A tryptophan on a loop near the N-terminus marks this site on subunit 7 of the plant cytochrome b-c1 complex. In the starting antibody Fv, VH side chains gather around its ring, while VL reaches across neighbouring helices and loops.

Target: MSSFLQSLLDPKKSWLASLHMKALTTRLRKYGLRYDDLYDPYYDLDIKEALNRLPREIVDARNQRLKRAMDLSMKHEYLPEDLQKMQTPFRSYLQDMLALVKKERAEREALGALPLYQRTIP

Starting design: VH: EVQLVQSGAEVKKPGESLKISCKGSGYTSTDYLIGWVRQMPGKGLEWMGIILLGKSRTRYSPSFQGQVTISADKSITTAYLQWSSLKASDTAMYYCARDEPDLFPGALVLWGQGTLVTVSS VL: DIVMTQTPLSSPVTLGQPASISCRSSQSLLYGIIFNLLSWLQQRPGQPPRLLIYEAYERASGVPDRFSGSGAGTDFTLKISRVEAEDVGVYYCMQYLQLPPTFGGGTKVEIK

Backbone model:
């Protein structure tokens, strides 16, 4: 068993990915979370930047889902079963912006990684 | 009642082969992971590996890779642990354990009763 | 491999009094924002291990509410609010965030 990202990156572990996704979907529904809510800006500057660029109402909705999930977890409770069924755990809101942020960072690093002497100086 | 029933205790000599079993009862799905755990006499627990019964796909702990073989017969919901050549250091209790389908893999929710393997000359 | 360190090694407790067992991991067990992939197992004398707690806080089916889990990240605690005679045994923490899953060394709870 390994982390979700490590399971997807290791070809010998890829057969666990479907089992992980099934468990993840169930747990996200129980807490009213989306997959994108699990990206942590504290440990990843690209995620922090992507969240800063998103519309405020999307970020506020994310924060309310996180607050609710943390409250449920602290109380050892789940959403009512009717509300669990209404959840859309894989409805994305972050992926396109995150991809753009990563592309922009890679372009900046490629340009900044070249020493001055490798460029032609007029 | 859902349970895991393991084969009986074994007394063996070094160099002999052995295959012990873990049969699920009270359910027929093969979408479960079965893990094997060793407990040496007076010691703690050591994870050996897992198998997905329906696909016979395995993953071993590095400490046990090449030392044992984990296999399955999905038609009877049974997992196996096998040695080609036992050593005295293989003397231990061996448990099988199954995950629940709604939990993250590796939680080891349901445990078998254990199979004592004694290897002595 | 993630190293799991349990303390104490032995916890003698008076019947009816609380017990507390600590588990520390060599790296964070947090998956996402709320899923700490740590389990607590109980092994009574002569019996197989039994799952008590999964995801650091969640009691397994049939586990009395005197058992509770707490902590996050790298530091976790199992508490027994009122120790009963049937609680004698060895308690293990186990991480299942990464393969291979790894166990703590165990804590023996006994009645003094």
């Amino acid at each position: 068993m390994s982390s979700f990202l490590q399971s997807l990156l290791d070809p010998k572990k890829s057969w666990l990915a479907s089992l992980h996704m099934k468990a993840l979907t169930t747990r996200l529904r129980k807490y009213g979370l989306r997959y994108d809510d699990l990206y942590d800006p504290y440990y990843d500057l690209d995620i922090k930047e992507a969240l800063n660029r998103l519309p405020r109402e999307i970020v506020d909705a994310r924060n309310q889902r996180l607050k609710r999930a943390m409250d449920l977890s602290m109380k050892h409770e789940y959403l009512p079963e009717d509300l669990q069924k209404m959840q859309t755990p894989f409805r994305s809101y972050l992926q396109d912006m995150l991809a753009l942020v990563k592309k922009e960072r890679a372009e900046r690093e490629a340009l900044g990684a070249l020493p001055l002497y490798q460029r032609t100086i007029p | 009642e859902v349970q895991l029933v393991q084969s009986g205790a074994e007394v063996k000599k070094p160099g002999e082969s052995l295959k012990i079993s873990c049969k699920g009862s009270g359910y027929t799905s093969t979408d479960y992971l079965i893990g094997w755990v060793r407990q040496m006499p007076g010691k703690g627990l050591e994870w050996m590996g897992i198998i997905l019964l329906g696909k016979s796909r395995t993953r071993y702990s590095p400490s046990f890779q090449g030392q044992v073989t984990i296999s399955a017969d999905k038609s009877i919901t049974t997992a196996y642990l096998q040695w080609s050549s036992l050593k005295a250091s293989d003397t231990a209790m061996y448990y099988c354990a199954r995950d629940e389908p709604d939990l993250f893999p590796g939680a080891l929710v349901l445990w078998g009763q254990g199979t004592l393997v004694t290897v002595s000359s | 491999d993630i190293v799991m360190t349990q303390t104490p090694l032995s916890s003698p407790v008076t019947l009816g009094q609380p017990a507390s067992i600590s588990c520390r991991s060599s790296q964070s067990l947090l998956y996402g924002i709320i899923f700490n992939l740590l389990s607590w197992l109980q092994q009574r004398p002569g019996q197989p291990p039994r799952l008590l707690i999964y995801e650091a806080y969640e009691r397994a089916s049939g586990v009395p509410d005197r058992f509770s889990g707490s902590g996050a990240g790298t530091d976790f605690t199992l508490k027994i609010s009122r120790v009963e005679a049937e609680d004698v045994g060895v308690y293990y923490c186990m991480q299942y965030l990464q393969l291979p899953p790894t166990f703590g060394g165990g804590t023996k709870v006994e009645i003094k």

All structures and outcomes here are computed, so they are predictions of binding rather than measurements. Residues are numbered sequentially along each chain, not by an antibody scheme.

## Trial 1: VL L97N

VL L97N, in CDR-L3, ranks about the same as the starting design. The leucine has no stable contact, and the asparagine only grazes target Ser2 and Phe4, suggesting that this position bears little load. The start remains the current lead.

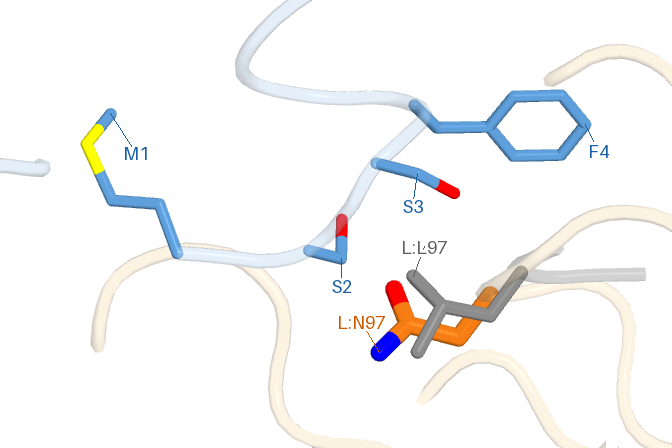
VL L97N near target Met1, Ser2, Ser3 and Phe4, with the old side chain gray, the new one orange and target residues blue. Only one of the repeated predictions is pictured each time, with dashes for its possible hydrogen bonds; the discussion ignores those that don't recur across predictions.

## Trial 2: VH D31I and T58E

Together, VH D31I and T58E give a far poorer predicted binder, with no reliable placement on the target. Beforehand, VH Asp31 in CDR-H1 merely brushes target Leu19, and VH Thr58 in CDR-H2 brushes target Trp15. Such faint contacts do not explain the loss, and neither mutation can be singled out.

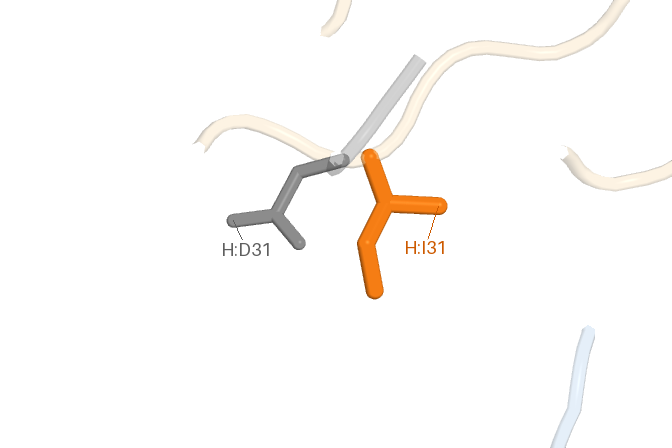
VH D31I, with no target residue near enough to draw.

## Trial 3: VL L97V

VL L97V leaves predicted binding essentially unchanged. Neither leucine nor the smaller valine holds a steady contact, which again points to a tolerant position. Leucine stays.

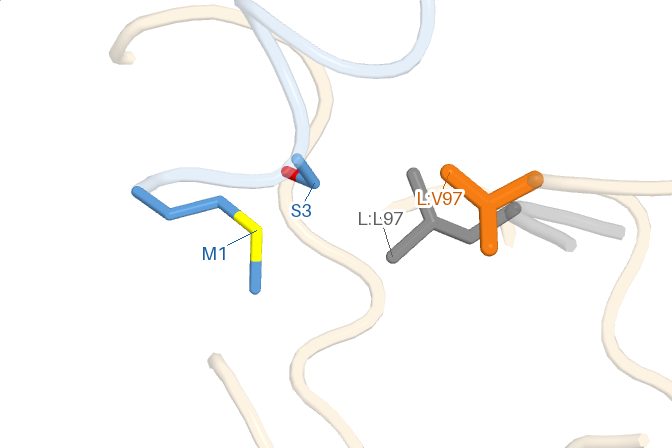
VL L97V with target Met1 and Ser3.

## Trial 4: VH R57H

With VH R57H in CDR-H2, the design ranks about level with the current lead. Both side chains pack against target Trp15, so a flat imidazole can plausibly stand in for a flat guanidinium beside the indole. The mutation is not kept.

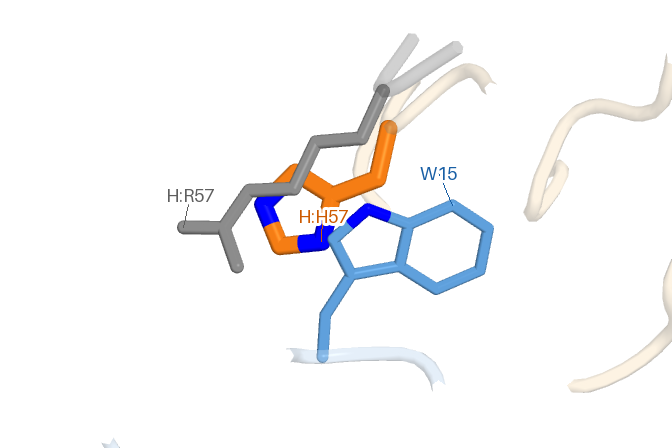
VH R57H beside target Trp15.

## Trial 5: VH R59Y and VL L97N

Pairing VH R59Y with VL L97N makes little difference to predicted binding. The CDR-H2 tyrosine preserves the arginine's contact with target Trp15 and adds Lys13, while the asparagine skims target Phe4. Packing elsewhere is gained at target Leu19 and lost at Leu16 and Ala23, perhaps an even trade. The current lead stands.

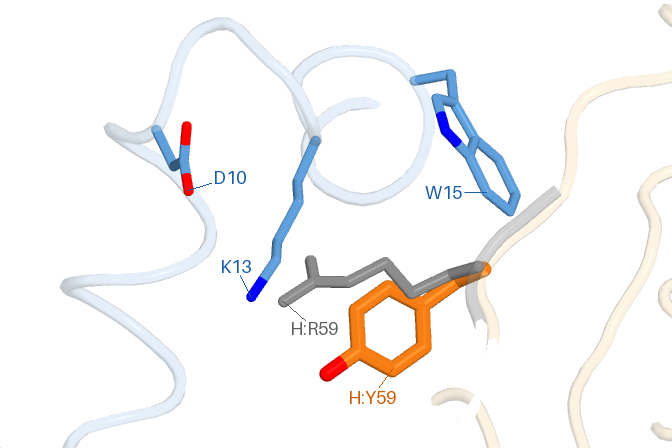
VH R59Y with target Asp10, Lys13 and Trp15.

## Trial 6: VL E58R

VL E58R, in CDR-L2, is predicted to improve binding and becomes the current lead. The glutamate hydrogen-bonds to target Tyr31 and Tyr78. Arginine keeps both bonds, adds one to the backbone of target Glu77, and lies against His76 and Tyr78. Its longer reach, or the removal of a negative charge near Glu77, may outweigh the cost of approaching the positive target Arg27.

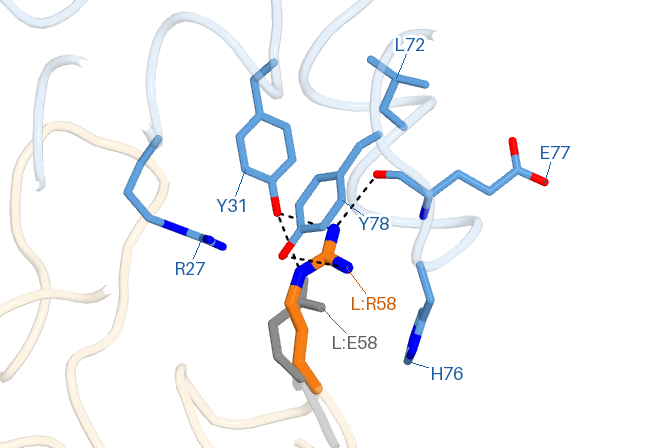
VL E58R among target Arg27, Tyr31, His76, Glu77 and Tyr78.

## Trial 7: VH R57F and T58I

The combination of VH R57F and T58I is predicted to destabilize the complex greatly. Phenylalanine meets target Leu16 instead of Trp15, and isoleucine loses the threonine's light touch on Trp15. VH Leu33 also parts from target Leu19. Disturbed packing around the tryptophan is a plausible cause, though either mutation could be responsible. Both are dropped.

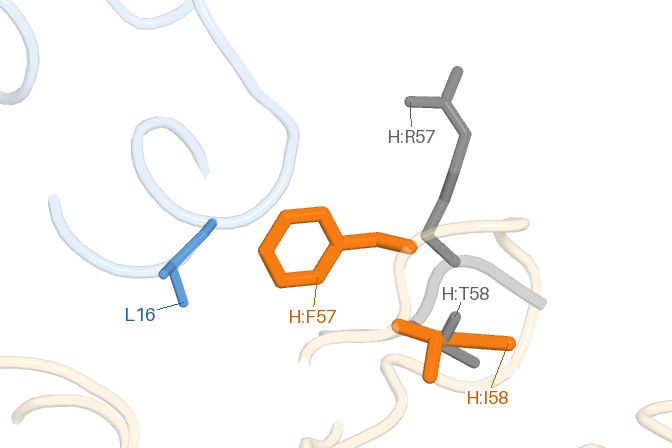
VH R57F and T58I near target Leu16, with the old binder laid onto the new pose.

## Trial 8: VH K55N and P105F

VH K55N with P105F yields a better predicted binder, and both carry forward. VH position 55, in CDR-H2, has no lasting contact before or after. In CDR-H3, the proline rests on target His20, whereas phenylalanine reaches Phe4, Leu8 and Leu16 as well. A large aromatic ring suits this hydrophobic patch and may explain the gain, but its effect is not tested alone.

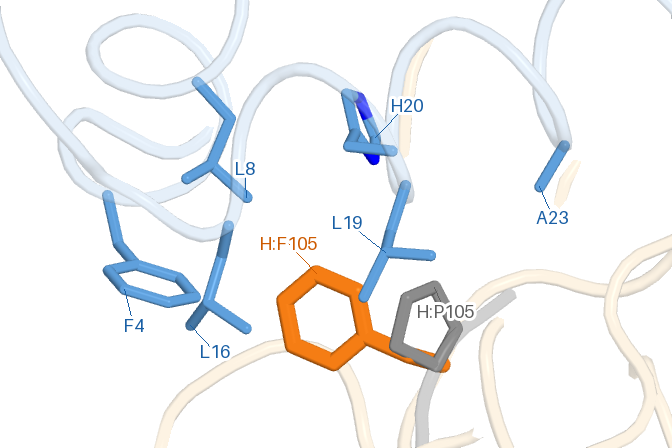
VH P105F with target Phe4, Leu8, Leu16 and His20.

## Trial 9: VH V109A and VL R58N

A variant carrying VH V109A and VL R58N ranks about the same and is set aside. VH position 109, in CDR-H3, stays clear of the target. VL Asn58 hydrogen-bonds to target Tyr78, giving up the arginine's bonds to target Tyr31 and the His76 and Glu77 backbone. It also removes the positive charge beside target Arg27, which may compensate. Arginine therefore seems not to be the only workable choice.

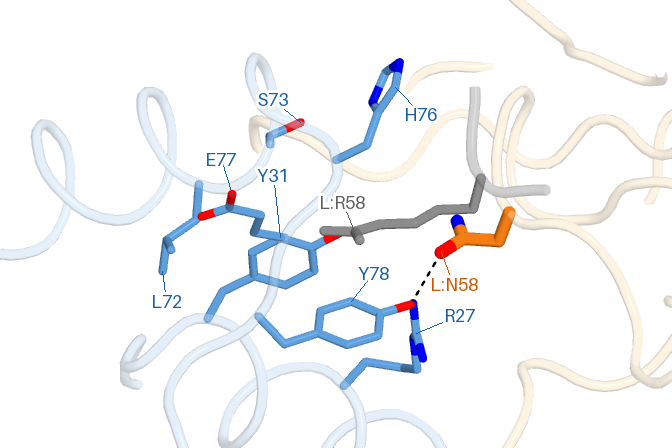
VL R58N among target Arg27, Tyr31, His76, Glu77 and Tyr78.

## Trial 10: VL Y31W and F35Y

VL Y31W and F35Y, both in CDR-L1, are predicted to impair binding severely. In the current lead, VL Tyr31 contacts target Leu5 and hydrogen-bonds to His20, while VL Phe35 lies against target Arg27 and Tyr31. The variant finds no convincing bound arrangement and is discarded. Tryptophan adds bulk and removes a hydroxyl, and tyrosine adds a hydroxyl to a packed ring, so either could spoil the fit.

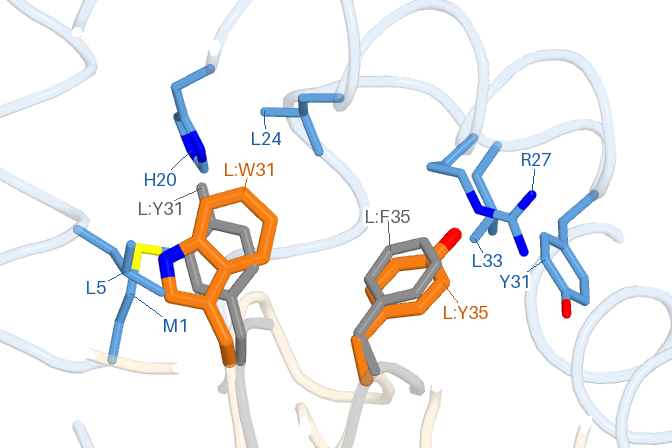
VL Y31W and F35Y laid onto the earlier design's pose, with target Leu5, His20, Arg27 and Tyr31.

## Trial 11: VL I34K and Y57S

VL I34K plus Y57S ranks far worse. In CDR-L1, the isoleucine packs against target Tyr31 and Ser73, but lysine only grazes Leu38. In CDR-L2, serine loses the tyrosine's hydrogen bonds to target Tyr31 and Ser73 and its contact with His76. The antibody shifts, and VH Leu33 leaves target Trp15, Leu16 and Leu19. These VL contacts may thus help position the whole Fv, and neither mutation is kept.

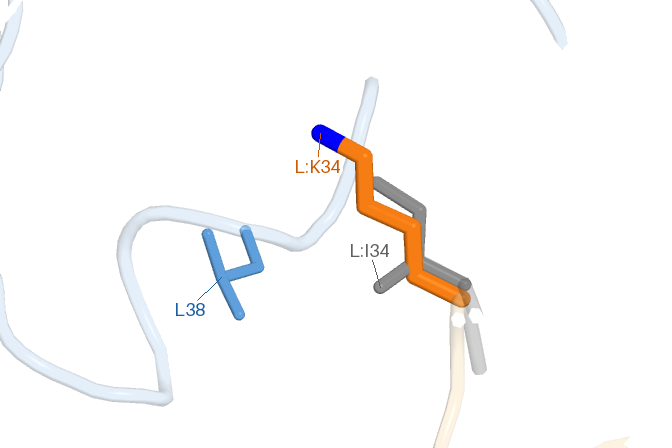
VL I34K near target Leu38, with the old binder laid onto the new pose.

## Trial 12: VH I50L and VL Y57N

VH I50L and VL Y57N are together predicted to stabilize the complex, giving a new current lead. In CDR-H2, leucine contacts target Trp15 where isoleucine touched Leu16. VL Asn57 loses the hydrogen bond to target Tyr31 but keeps the Ser73 bond and His76 packing, and its backbone now bonds to His76. Unlike the serine variant, this one holds on to that stretch of the target. Either mutation could supply the gain.

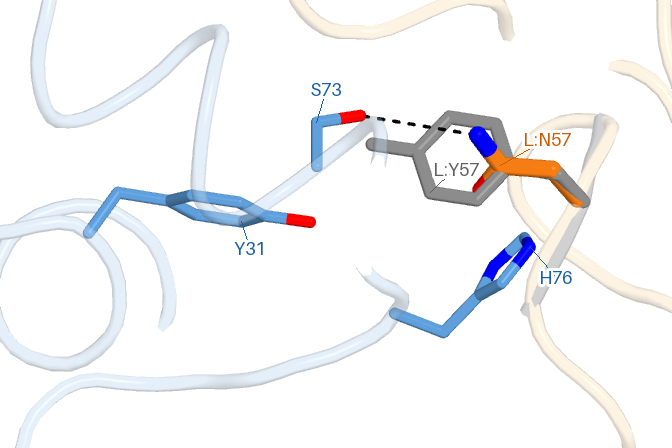
VL Y57N with target Tyr31, Ser73 and His76.

## Trial 13: VH L50F and F104M

Combining VH L50F and F104M produces a poorer predicted binder. VH Phe50 fails to maintain the leucine's contact with target Trp15. In CDR-H3, VH Phe104 spans target His20, Ala23, Leu24 and Arg27, while methionine covers only the last two. Both mutations thin the packing, so both may contribute, and the current lead is retained.

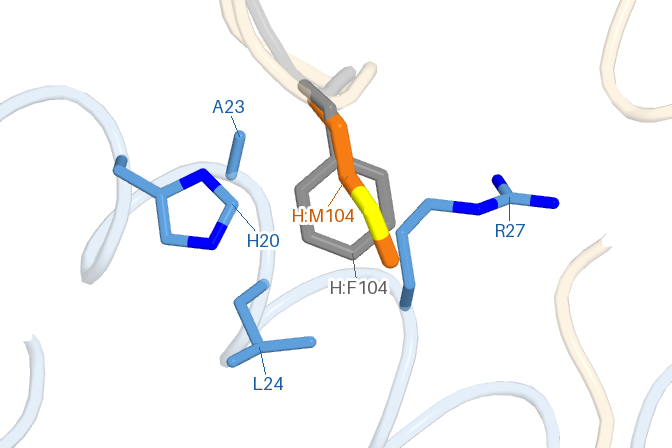
VH F104M against target His20, Ala23, Leu24 and Arg27.

## Trial 14: VL E55Y

VL E55Y, in CDR-L2, is predicted to impair binding sharply. The glutamate forms a salt bridge with target Arg27, which a neutral, bulkier tyrosine cannot reproduce, and no dependable complex emerges. Because this mutation comes alone, it argues directly for keeping the glutamate, probably for its charge and possibly for its size.

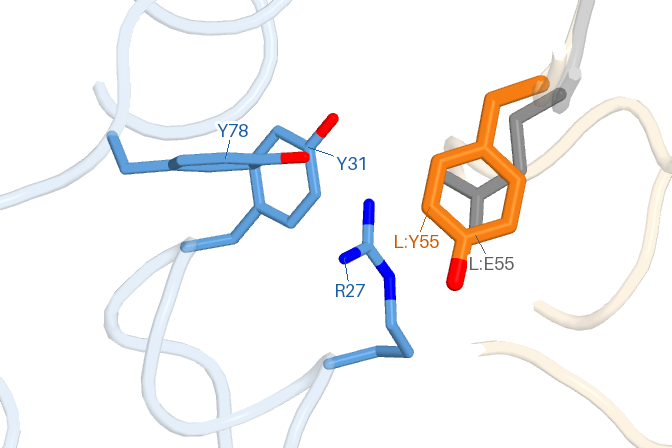
VL E55Y laid onto the earlier design's pose, with target Arg27, Tyr31 and Tyr78.

## Trial 15: VH L50I and VL I33P

Predicted binding hardly changes with VH L50I and VL I33P, and neither is adopted. VH position 50 switches back from target Trp15 to Leu16. In CDR-L1, proline keeps the isoleucine's contacts with target Leu38 and Leu66 but loses Asp40. Hydrophobic contact survives at both positions, which may explain the tolerance.

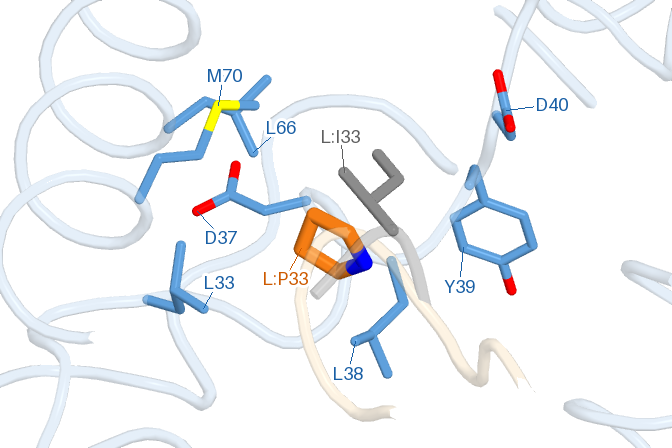
VL I33P near target Leu38, Asp40 and Leu66.

## The final design

The best design overall comes from trial 12 and carries VH I50L, K55N and P105F with VL Y57N and E58R. It ranks far better than the start, and its interface is modelled with confidence.

Final design: VH: EVQLVQSGAEVKKPGESLKISCKGSGYTSTDYLIGWVRQMPGKGLEWMGLILLGNSRTRYSPSFQGQVTISADKSITTAYLQWSSLKASDTAMYYCARDEPDLFFGALVLWGQGTLVTVSS VL: DIVMTQTPLSSPVTLGQPASISCRSSQSLLYGIIFNLLSWLQQRPGQPPRLLIYEANRRASGVPDRFSGSGAGTDFTLKISRVEAEDVGVYYCMQYLQLPPTFGGGTKVEIK

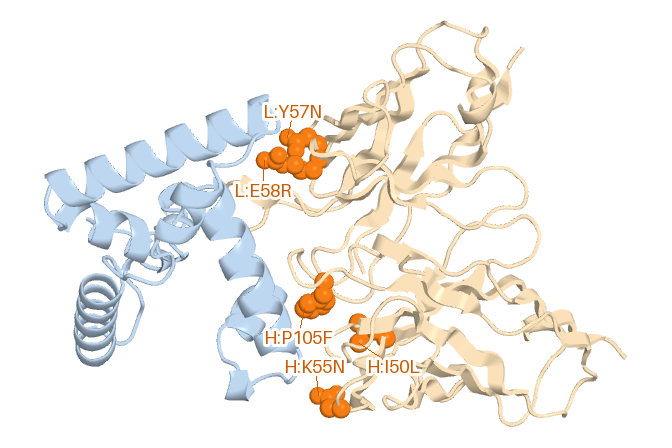
The whole final complex, with the target pale blue, the binder pale orange and side chains that differ from the start as orange spheres.

## What this target wants

Around target Trp15, the predictions favor aliphatic side chains at VH positions 33, 50 and 52, with arginine or histidine at VH 57. They favor aromatic rings at VH 104 and 105, covering the target helix from Leu16 to Arg27 and reaching Phe4 and Leu8.

On the VL side, they favor Glu55 opposite target Arg27, supported by the packing of VL Tyr31, Ile34 and Phe35. The target stretch from Ser73 to Tyr78 suits hydrogen-bonding partners: asparagine at VL 57, and arginine or perhaps asparagine at VL 58. VL 97 appears permissive.

The clearest thing to avoid is trading the VL Glu55 salt bridge for an aromatic ring. The other warnings come from paired mutations, so individual blame is uncertain: enlarging the CDR-L1 aromatics, combining lysine at VL 34 with serine at VL 57, placing phenylalanine at VH 50 or 57, removing the ring at VH 104, and replacing VH Asp31 or Thr58.